The target is a polyhydroxyalkanoic acid system protein from Planctomycetia, possibly a single domain of it: MMIRWGRCLCCLGEDGRMPEFKTEVAHELGRDQAVDRLKEFVDQVQNQFQGQLDAADGAWAGHVLDFSLEASGVSITGQLIVEETRARVAGKLPLMALPMRGMIERQIAQQLQTALG

The starting design is a 74-residue helical minibinder: DEELEELLERRGYGKALALSNPVFKIGAKNPDLREDAIRFFRKMINIAKKGKNKGAREALRTFEERLRFLEKLQ

Predicted complex (target, then binder):
């Protein structure tokens, strides 16, 4: 068989590479309390941005949230990893959204600081 | 970026214009994110100026208009 359906794990179709984004914020809550706070926060974000989001999904596995957001034909995926003194987000953007990578990182950081501060 | 330029020339500017709507609204309302919105529009303008089709020129007018609005707020 010459080519499998689909591509390698780092490739998501024929639009080219998926740029990465990441940010982190410090907190003083400890991991478990921060997870509890962030579970409430995720619900609030979905309500706050409901008019701007076409889809929002998330699944917690312990202290890690796997999330997927879709707005205006742009899909944003990634993980929020909650640790004892910080929360980290890393994910991928479509190439079309590369010009807003910094905005996405700062928006996420601001929202996390609000939720954990 | 060259990859983004090629994508926009081949697929047109419709999705980029749609994406610019929330970027503009966030930049207009949030001073902490306004500089990022301005960078977005400057980058899109630089790309659209290189574009050769009618879609690029039409998108350019919208991007420039929104950039001017955001710059006046600073």

The site is a mostly helical, nonpolar stretch of the target formed by L95, M96, P99, M100 and M103, with V74 from a strand alongside and the polar R106, Q107 and Q110 at one end. The binder lays its first three helices against it. All structures and binding effects here are computed, not measured, and may be mistaken.

## Design 1: A16S

With A16S, predicted binding is much weaker. The binder's A16, on helix 2, only grazes target M96, and with serine there no reliable pose emerges. A hydroxyl may be costly to bury beside methionine, and serine also favors a helix less than alanine does.

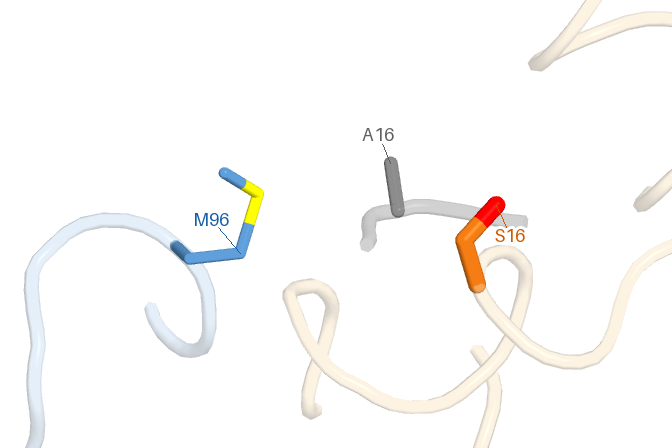
A16S beside target M96, with the variant laid onto the earlier pose; the old side chain is gray, the new one orange and target residues blue. Dashes in these pictures mark polar contacts in a single prediction; the text goes by what most predictions agree on, which may be fewer bonds.

## Design 2: D1S

D1S is predicted to improve binding. The binder's N-terminal aspartate brushes target L98, while serine brushes both L95 and L98; elsewhere, binder L33 loses its contact with target Q107. Removing a charge beside leucines may help, though such light contacts explain little. This becomes the best design so far.

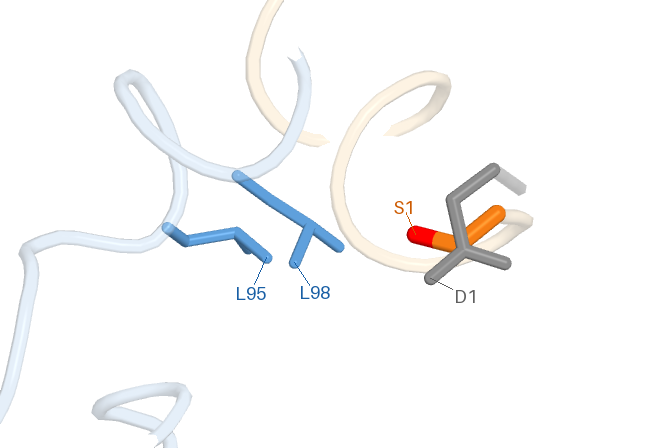
D1S with target L95 and L98.

## Design 3: K43I

After K43I, predicted affinity rises. Both side chains rest on target P99 from binder helix 3, but isoleucine offers the proline ring a compact hydrocarbon surface in place of a flexible, charged chain, which is probably a better match. K43I is carried forward with D1S.

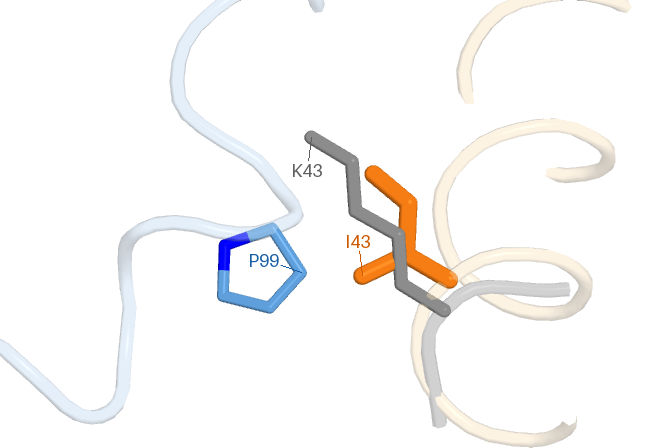
K43I with target P99.

## Design 4: S1V

S1V makes a far poorer predicted binder. In the best design so far, S1 has no lasting contact with the target. Valine just reaches target L98, while binder L7 comes off target L95. Valine caps a helix poorly and may unsettle the start of helix 1, but the contacts hardly account for so large a loss.

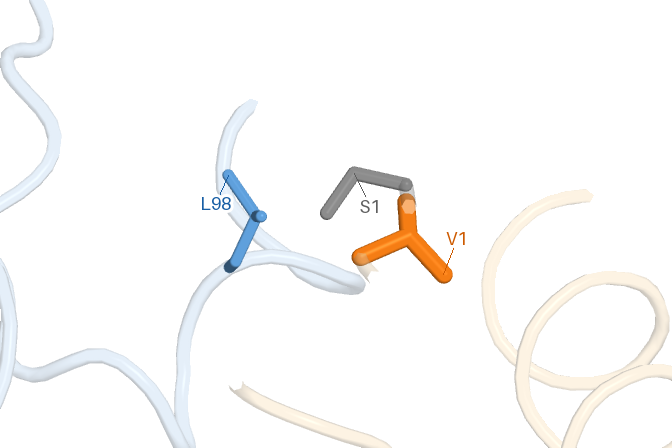
S1V with target L98.

## Design 5: S1D+E5R+I43R

For S1D+E5R+I43R, predicted affinity is much lower. Binder positions 1 and 5 make no steady contact before or after. Arginine at 43 keeps target P99 and adds L98, but brings charge back to a nonpolar spot, and binder L7 loses target L95. Both earlier gains are undone together, so no single edit can be blamed.

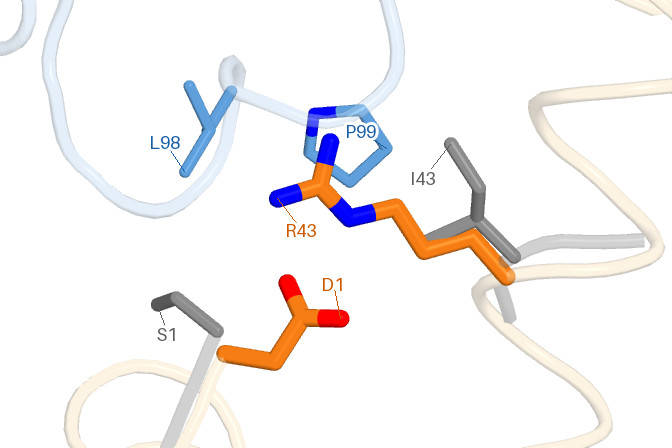
I43R and S1D with target L98 and P99.

## Design 6: D36M

D36M is predicted to impair binding severely. The binder's D36, on helix 3, lies against target M103 and forms a salt bridge with R106. Methionine cannot make that ion pair, and settles against target M100, M103, I104 and Q107 in a shifted pose.

Binder P22, I26 and K29 find new partners in target A71, F49 and Q52, but binder L7 and L8 leave target M96, and binder V23 leaves target M100. The salt bridge seems to help hold the helices in register.

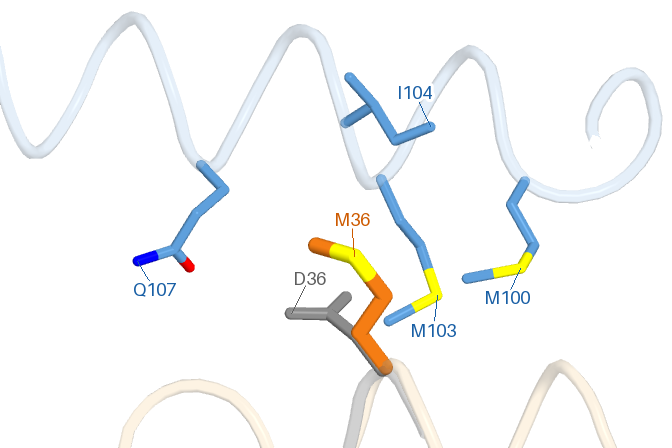
D36M with target M100, M103, I104 and Q107, the old binder laid onto the new pose.

## Design 7: S1A+L4V+L19M

With S1A+L4V+L19M, predicted affinity falls sharply. Binder position 1 stays clear of the target. On helix 1, L4 spans target L95, M96 and P99, whereas the shorter valine reaches only L95. Methionine at 19 keeps the leucine's contacts with target V74, M96 and M100 and adds A97. Lost reach at position 4 is a plausible cause, though it is not isolated.

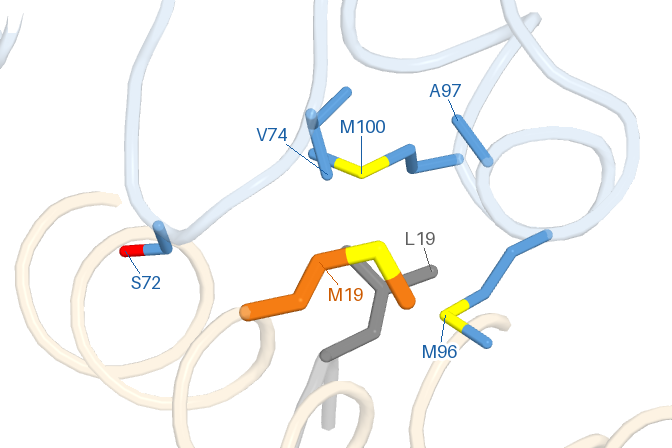
L19M with target S72, V74, M96, A97 and M100.

## Design 8: L19Q

L19Q gives weaker predicted binding. From binder helix 2, leucine sits among target V74, M96 and M100, while glutamine holds on to M100 alone. A polar amide presumably suits this greasy cluster poorly.

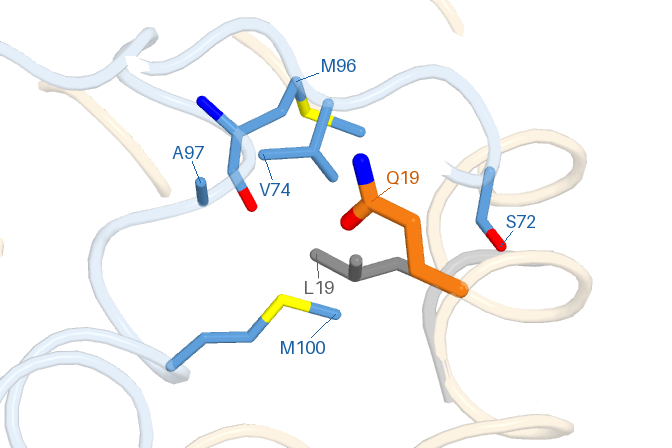
L19Q with target S72, V74, M96, A97 and M100.

## Design 9: A16D+L33H+D36N

The combination A16D+L33H+D36N is a much poorer predicted binder, with no dependable pose from which to read new contacts. It puts a charge near target M96, replaces the leucine lying along target R106 and Q107, and neutralizes the salt-bridge partner of R106. Any of these could contribute.

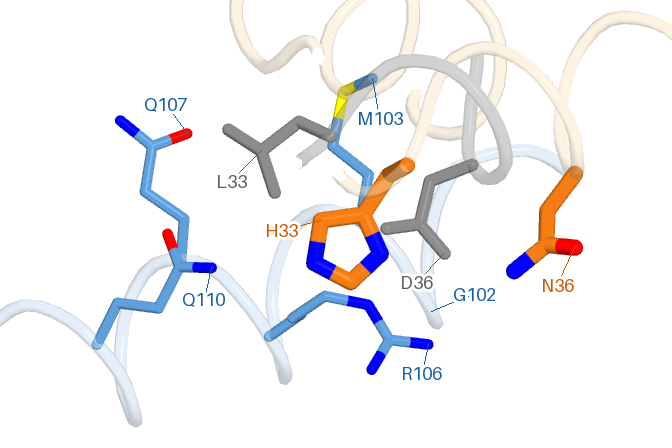
D36N and L33H with target G102, M103, R106, Q107 and Q110, the variant laid onto the earlier pose.

## Design 10: I43V

When I43V is made, predicted affinity is lower. Valine still touches target P99 but is one carbon smaller than isoleucine and probably covers the ring less fully. Together with K43I, this suggests that both size and nonpolar character matter at binder position 43.

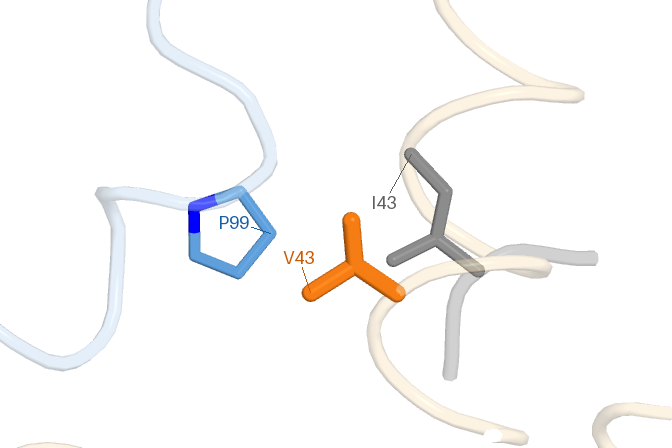
I43V with target P99.

## Design 11: L7F

With L7F, predicted affinity falls steeply. Leucine on binder helix 1 contacts target L95 and M96, and phenylalanine keeps only L95. Binder L8 also loses target M96, and far away, binder L33 and D36 stop packing against target R106. The rigid ring may be too bulky to let the binder seat properly.

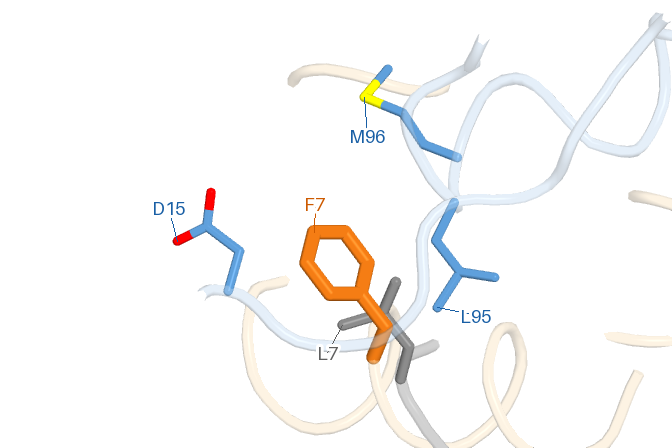
L7F with target D15, L95 and M96.

## Design 12: R11E+D32K+T62I

R11E+D32K+T62I leaves predicted binding about the same. Binder position 11 loses a faint contact with target G13. Position 32 trades glancing contacts with target R106 and Q110 for firmer packing on Q110, and position 62, on helix 4, stays off the interface. These positions look tolerant, although opposing effects could cancel. The edits are not kept.

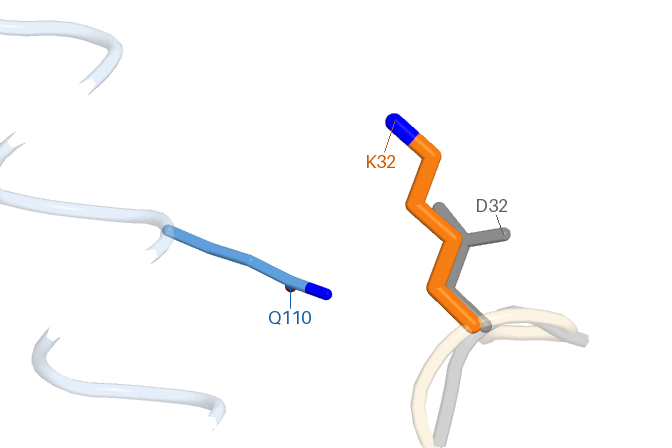
D32K with target Q110.

## Design 13: S1P+R11W+D36I

For S1P+R11W+D36I, predicted binding is far weaker, and no trustworthy pose is found. Binder S1 and R11 had little contact to lose, whereas isoleucine at 36 removes the charge that pairs with target R106. That echoes D36M, though the proline or the bulky tryptophan could also matter.

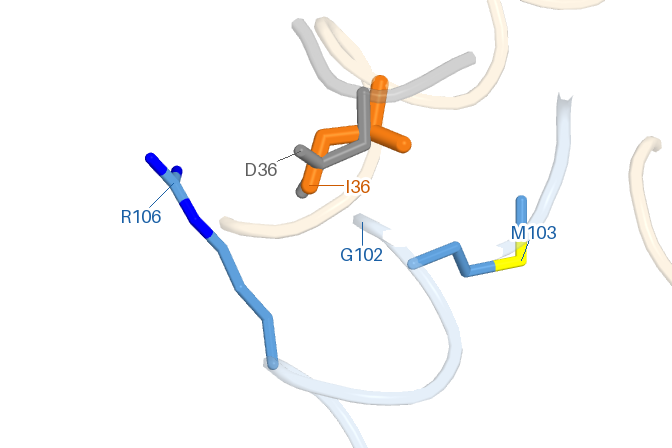
D36I with target G102, M103 and R106.

## Design 14: L4F

L4F is predicted to impair binding. Phenylalanine meets the same target residues as the binder's leucine, L95, M96 and P99, so the contacts alone do not explain the loss. A flat ring may simply fit them less snugly than a branched chain.

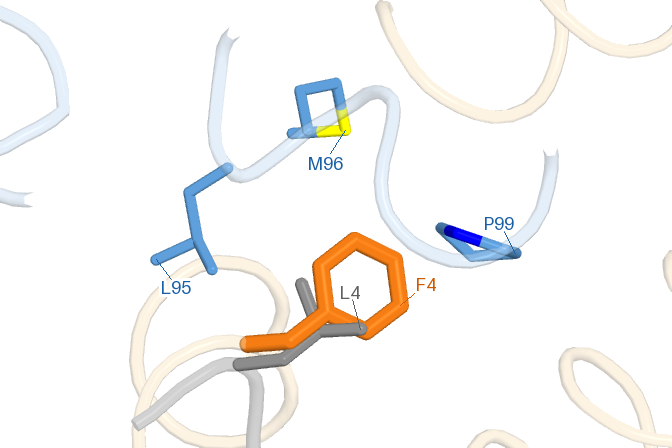
L4F with target L95, M96 and P99.

## Design 15: L7D+R11K+P22K

With L7D+R11K+P22K, predicted affinity is far lower. Aspartate at binder position 7 gives up target M96 and only skims L95. Lysine at 11 loses the slight touch on target G13, while lysine at 22 presses on target S72, which proline only brushed. The charge in place of a well-packed leucine is the likeliest cause, though it is not tested alone.

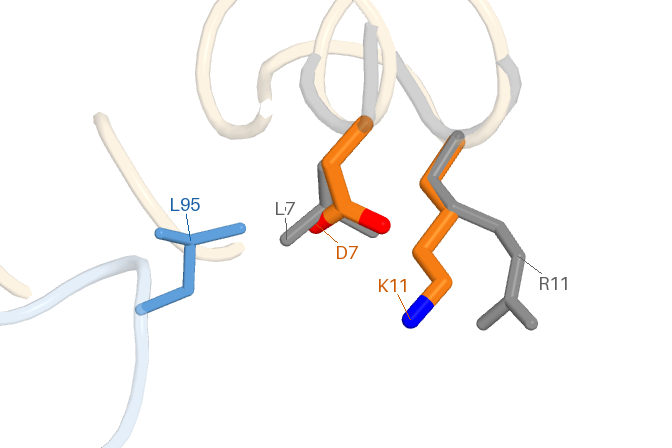
L7D and R11K with target L95, the old binder laid onto the new pose.

## Design 16: R11Q+K15P+I43R

R11Q+K15P+I43R yields much weaker predicted binding. Glutamine at binder position 11 drops the light contact with target G13. Binder K15 lies against target M96, which proline scarcely reaches, and proline may also distort helix 2. Arginine at 43 stays on target P99 but again puts charge there. Their shares of the loss cannot be separated.

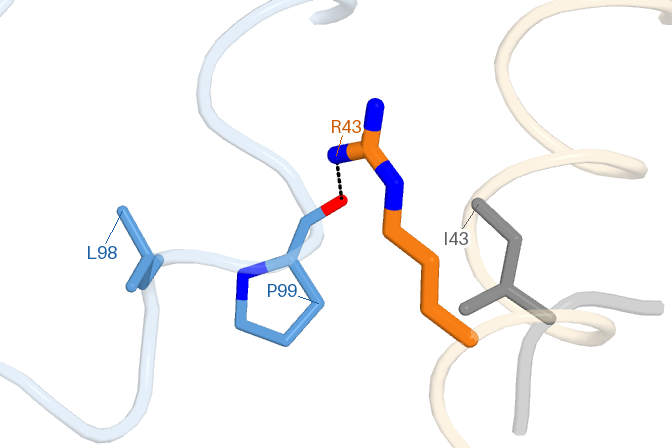
I43R with target L98 and P99.

## Design 17: A18R+I26T+K52S

With A18R+I26T+K52S, predicted affinity is higher. Binder position 18, on helix 2, and position 52, in a loop, have no steady target contact before or after. The smaller, more polar threonine at 26 keeps isoleucine's contact with target M103, and binder L7 gains one with target E14. The contacts do not reveal which edit helps. All three join D1S and K43I in the best design so far.

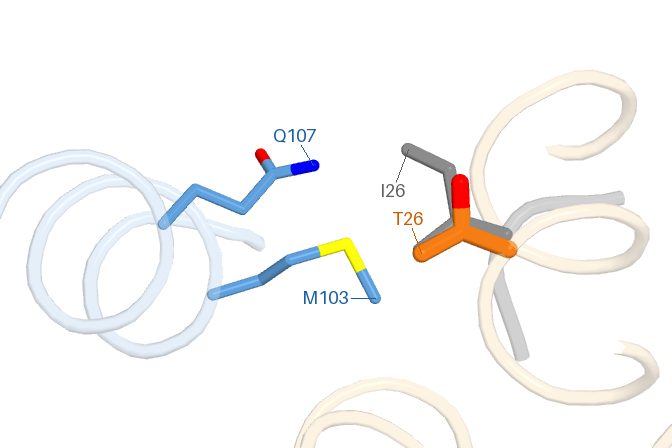
I26T with target M103 and Q107.

## Design 18: A16M

After A16M, predicted affinity is essentially unchanged. Where the binder's alanine only grazed target M96, methionine lies against M96 and P99, with no evident benefit. Set beside the serine and aspartate variants, this suggests that position 16 accepts nonpolar side chains of different sizes but dislikes polar ones. Alanine stays.

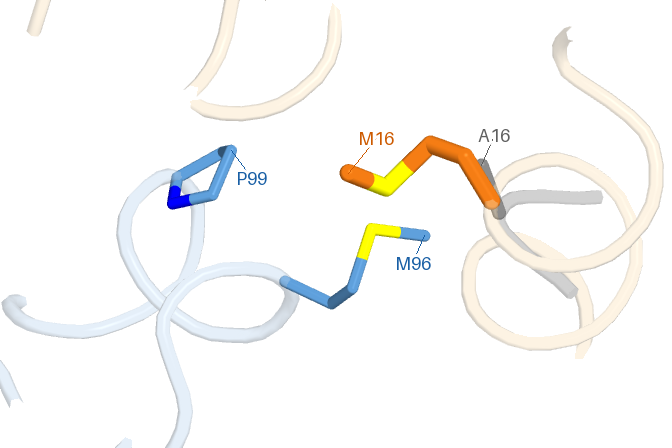
A16M with target M96 and P99.

## Design 19: E9D

E9D makes little difference to predicted binding. Neither side chain on binder helix 1 has a steady contact with the target, and the charge is preserved. The edit is not carried forward.

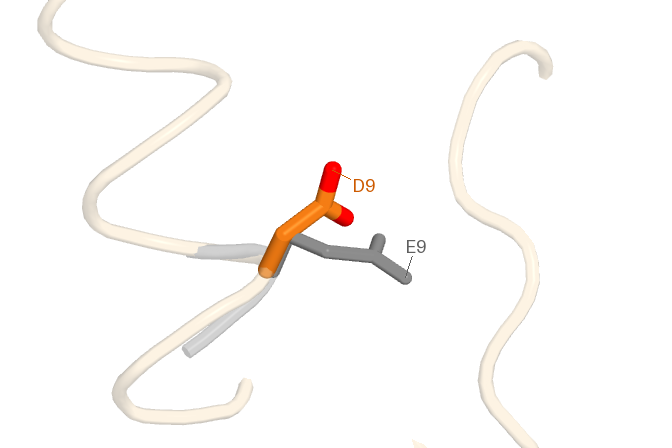
E9D, with no target residue close enough to be drawn.

## The final design and what the target wants

The best design overall is design 17, carrying D1S+A18R+I26T+K43I+K52S. It is a much better predicted binder than the start, and its interface is modelled with confidence.

Its sequence is: SEELEELLERRGYGKALRLSNPVFKTGAKNPDLREDAIRFFRIMINIAKKGSNKGAREALRTFEERLRFLEKLQ

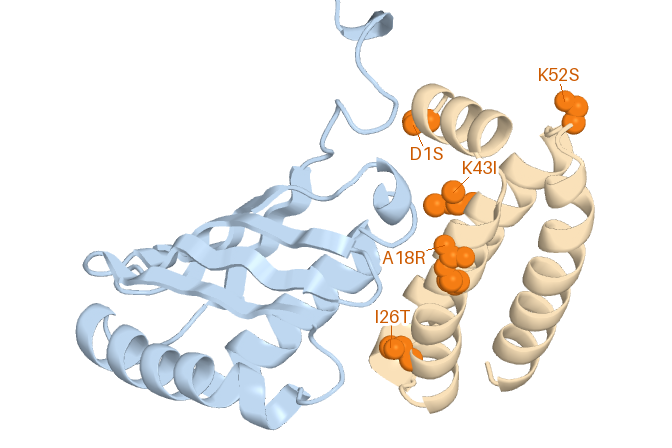
The final complex, with the target pale blue, the binder pale orange and side chains that differ from the start as orange spheres.

The predictions favor aliphatic side chains fitted closely to the target's nonpolar stretch. Binder L4, L7 and L8 cover target L95 and M96, with leucine preferred to phenylalanine at 4 and 7. Binder L19 meets target V74 and M96 and does better than glutamine. Target P99 is covered by binder F40, I43 and M44, with isoleucine beating both lysine and valine at 43. Binder V23 and T26 meet target M103, and binder K15 lies along target M96. L8, V23, F40 and M44 are never varied, so their roles rest on contacts alone.

At the polar end, the predictions favor aspartate at binder position 36, paired with target R106, with binder L33 packed beside it. The final model also has salt bridges from binder E3 to target R17 and from binder R11 to target E14, though their worth is not established. Serine does best among the residues tried at the binder's N-terminus.

The changes to avoid, by these predictions, are polar side chains at binder positions 16 and 19, aromatic bulk at 4 and 7, loss of the acid at 36, and probably charge at 7 or 43. Extra contacts do not in themselves raise predicted affinity, least of all when they come with the binder pulling away from target L95, M96 or R106.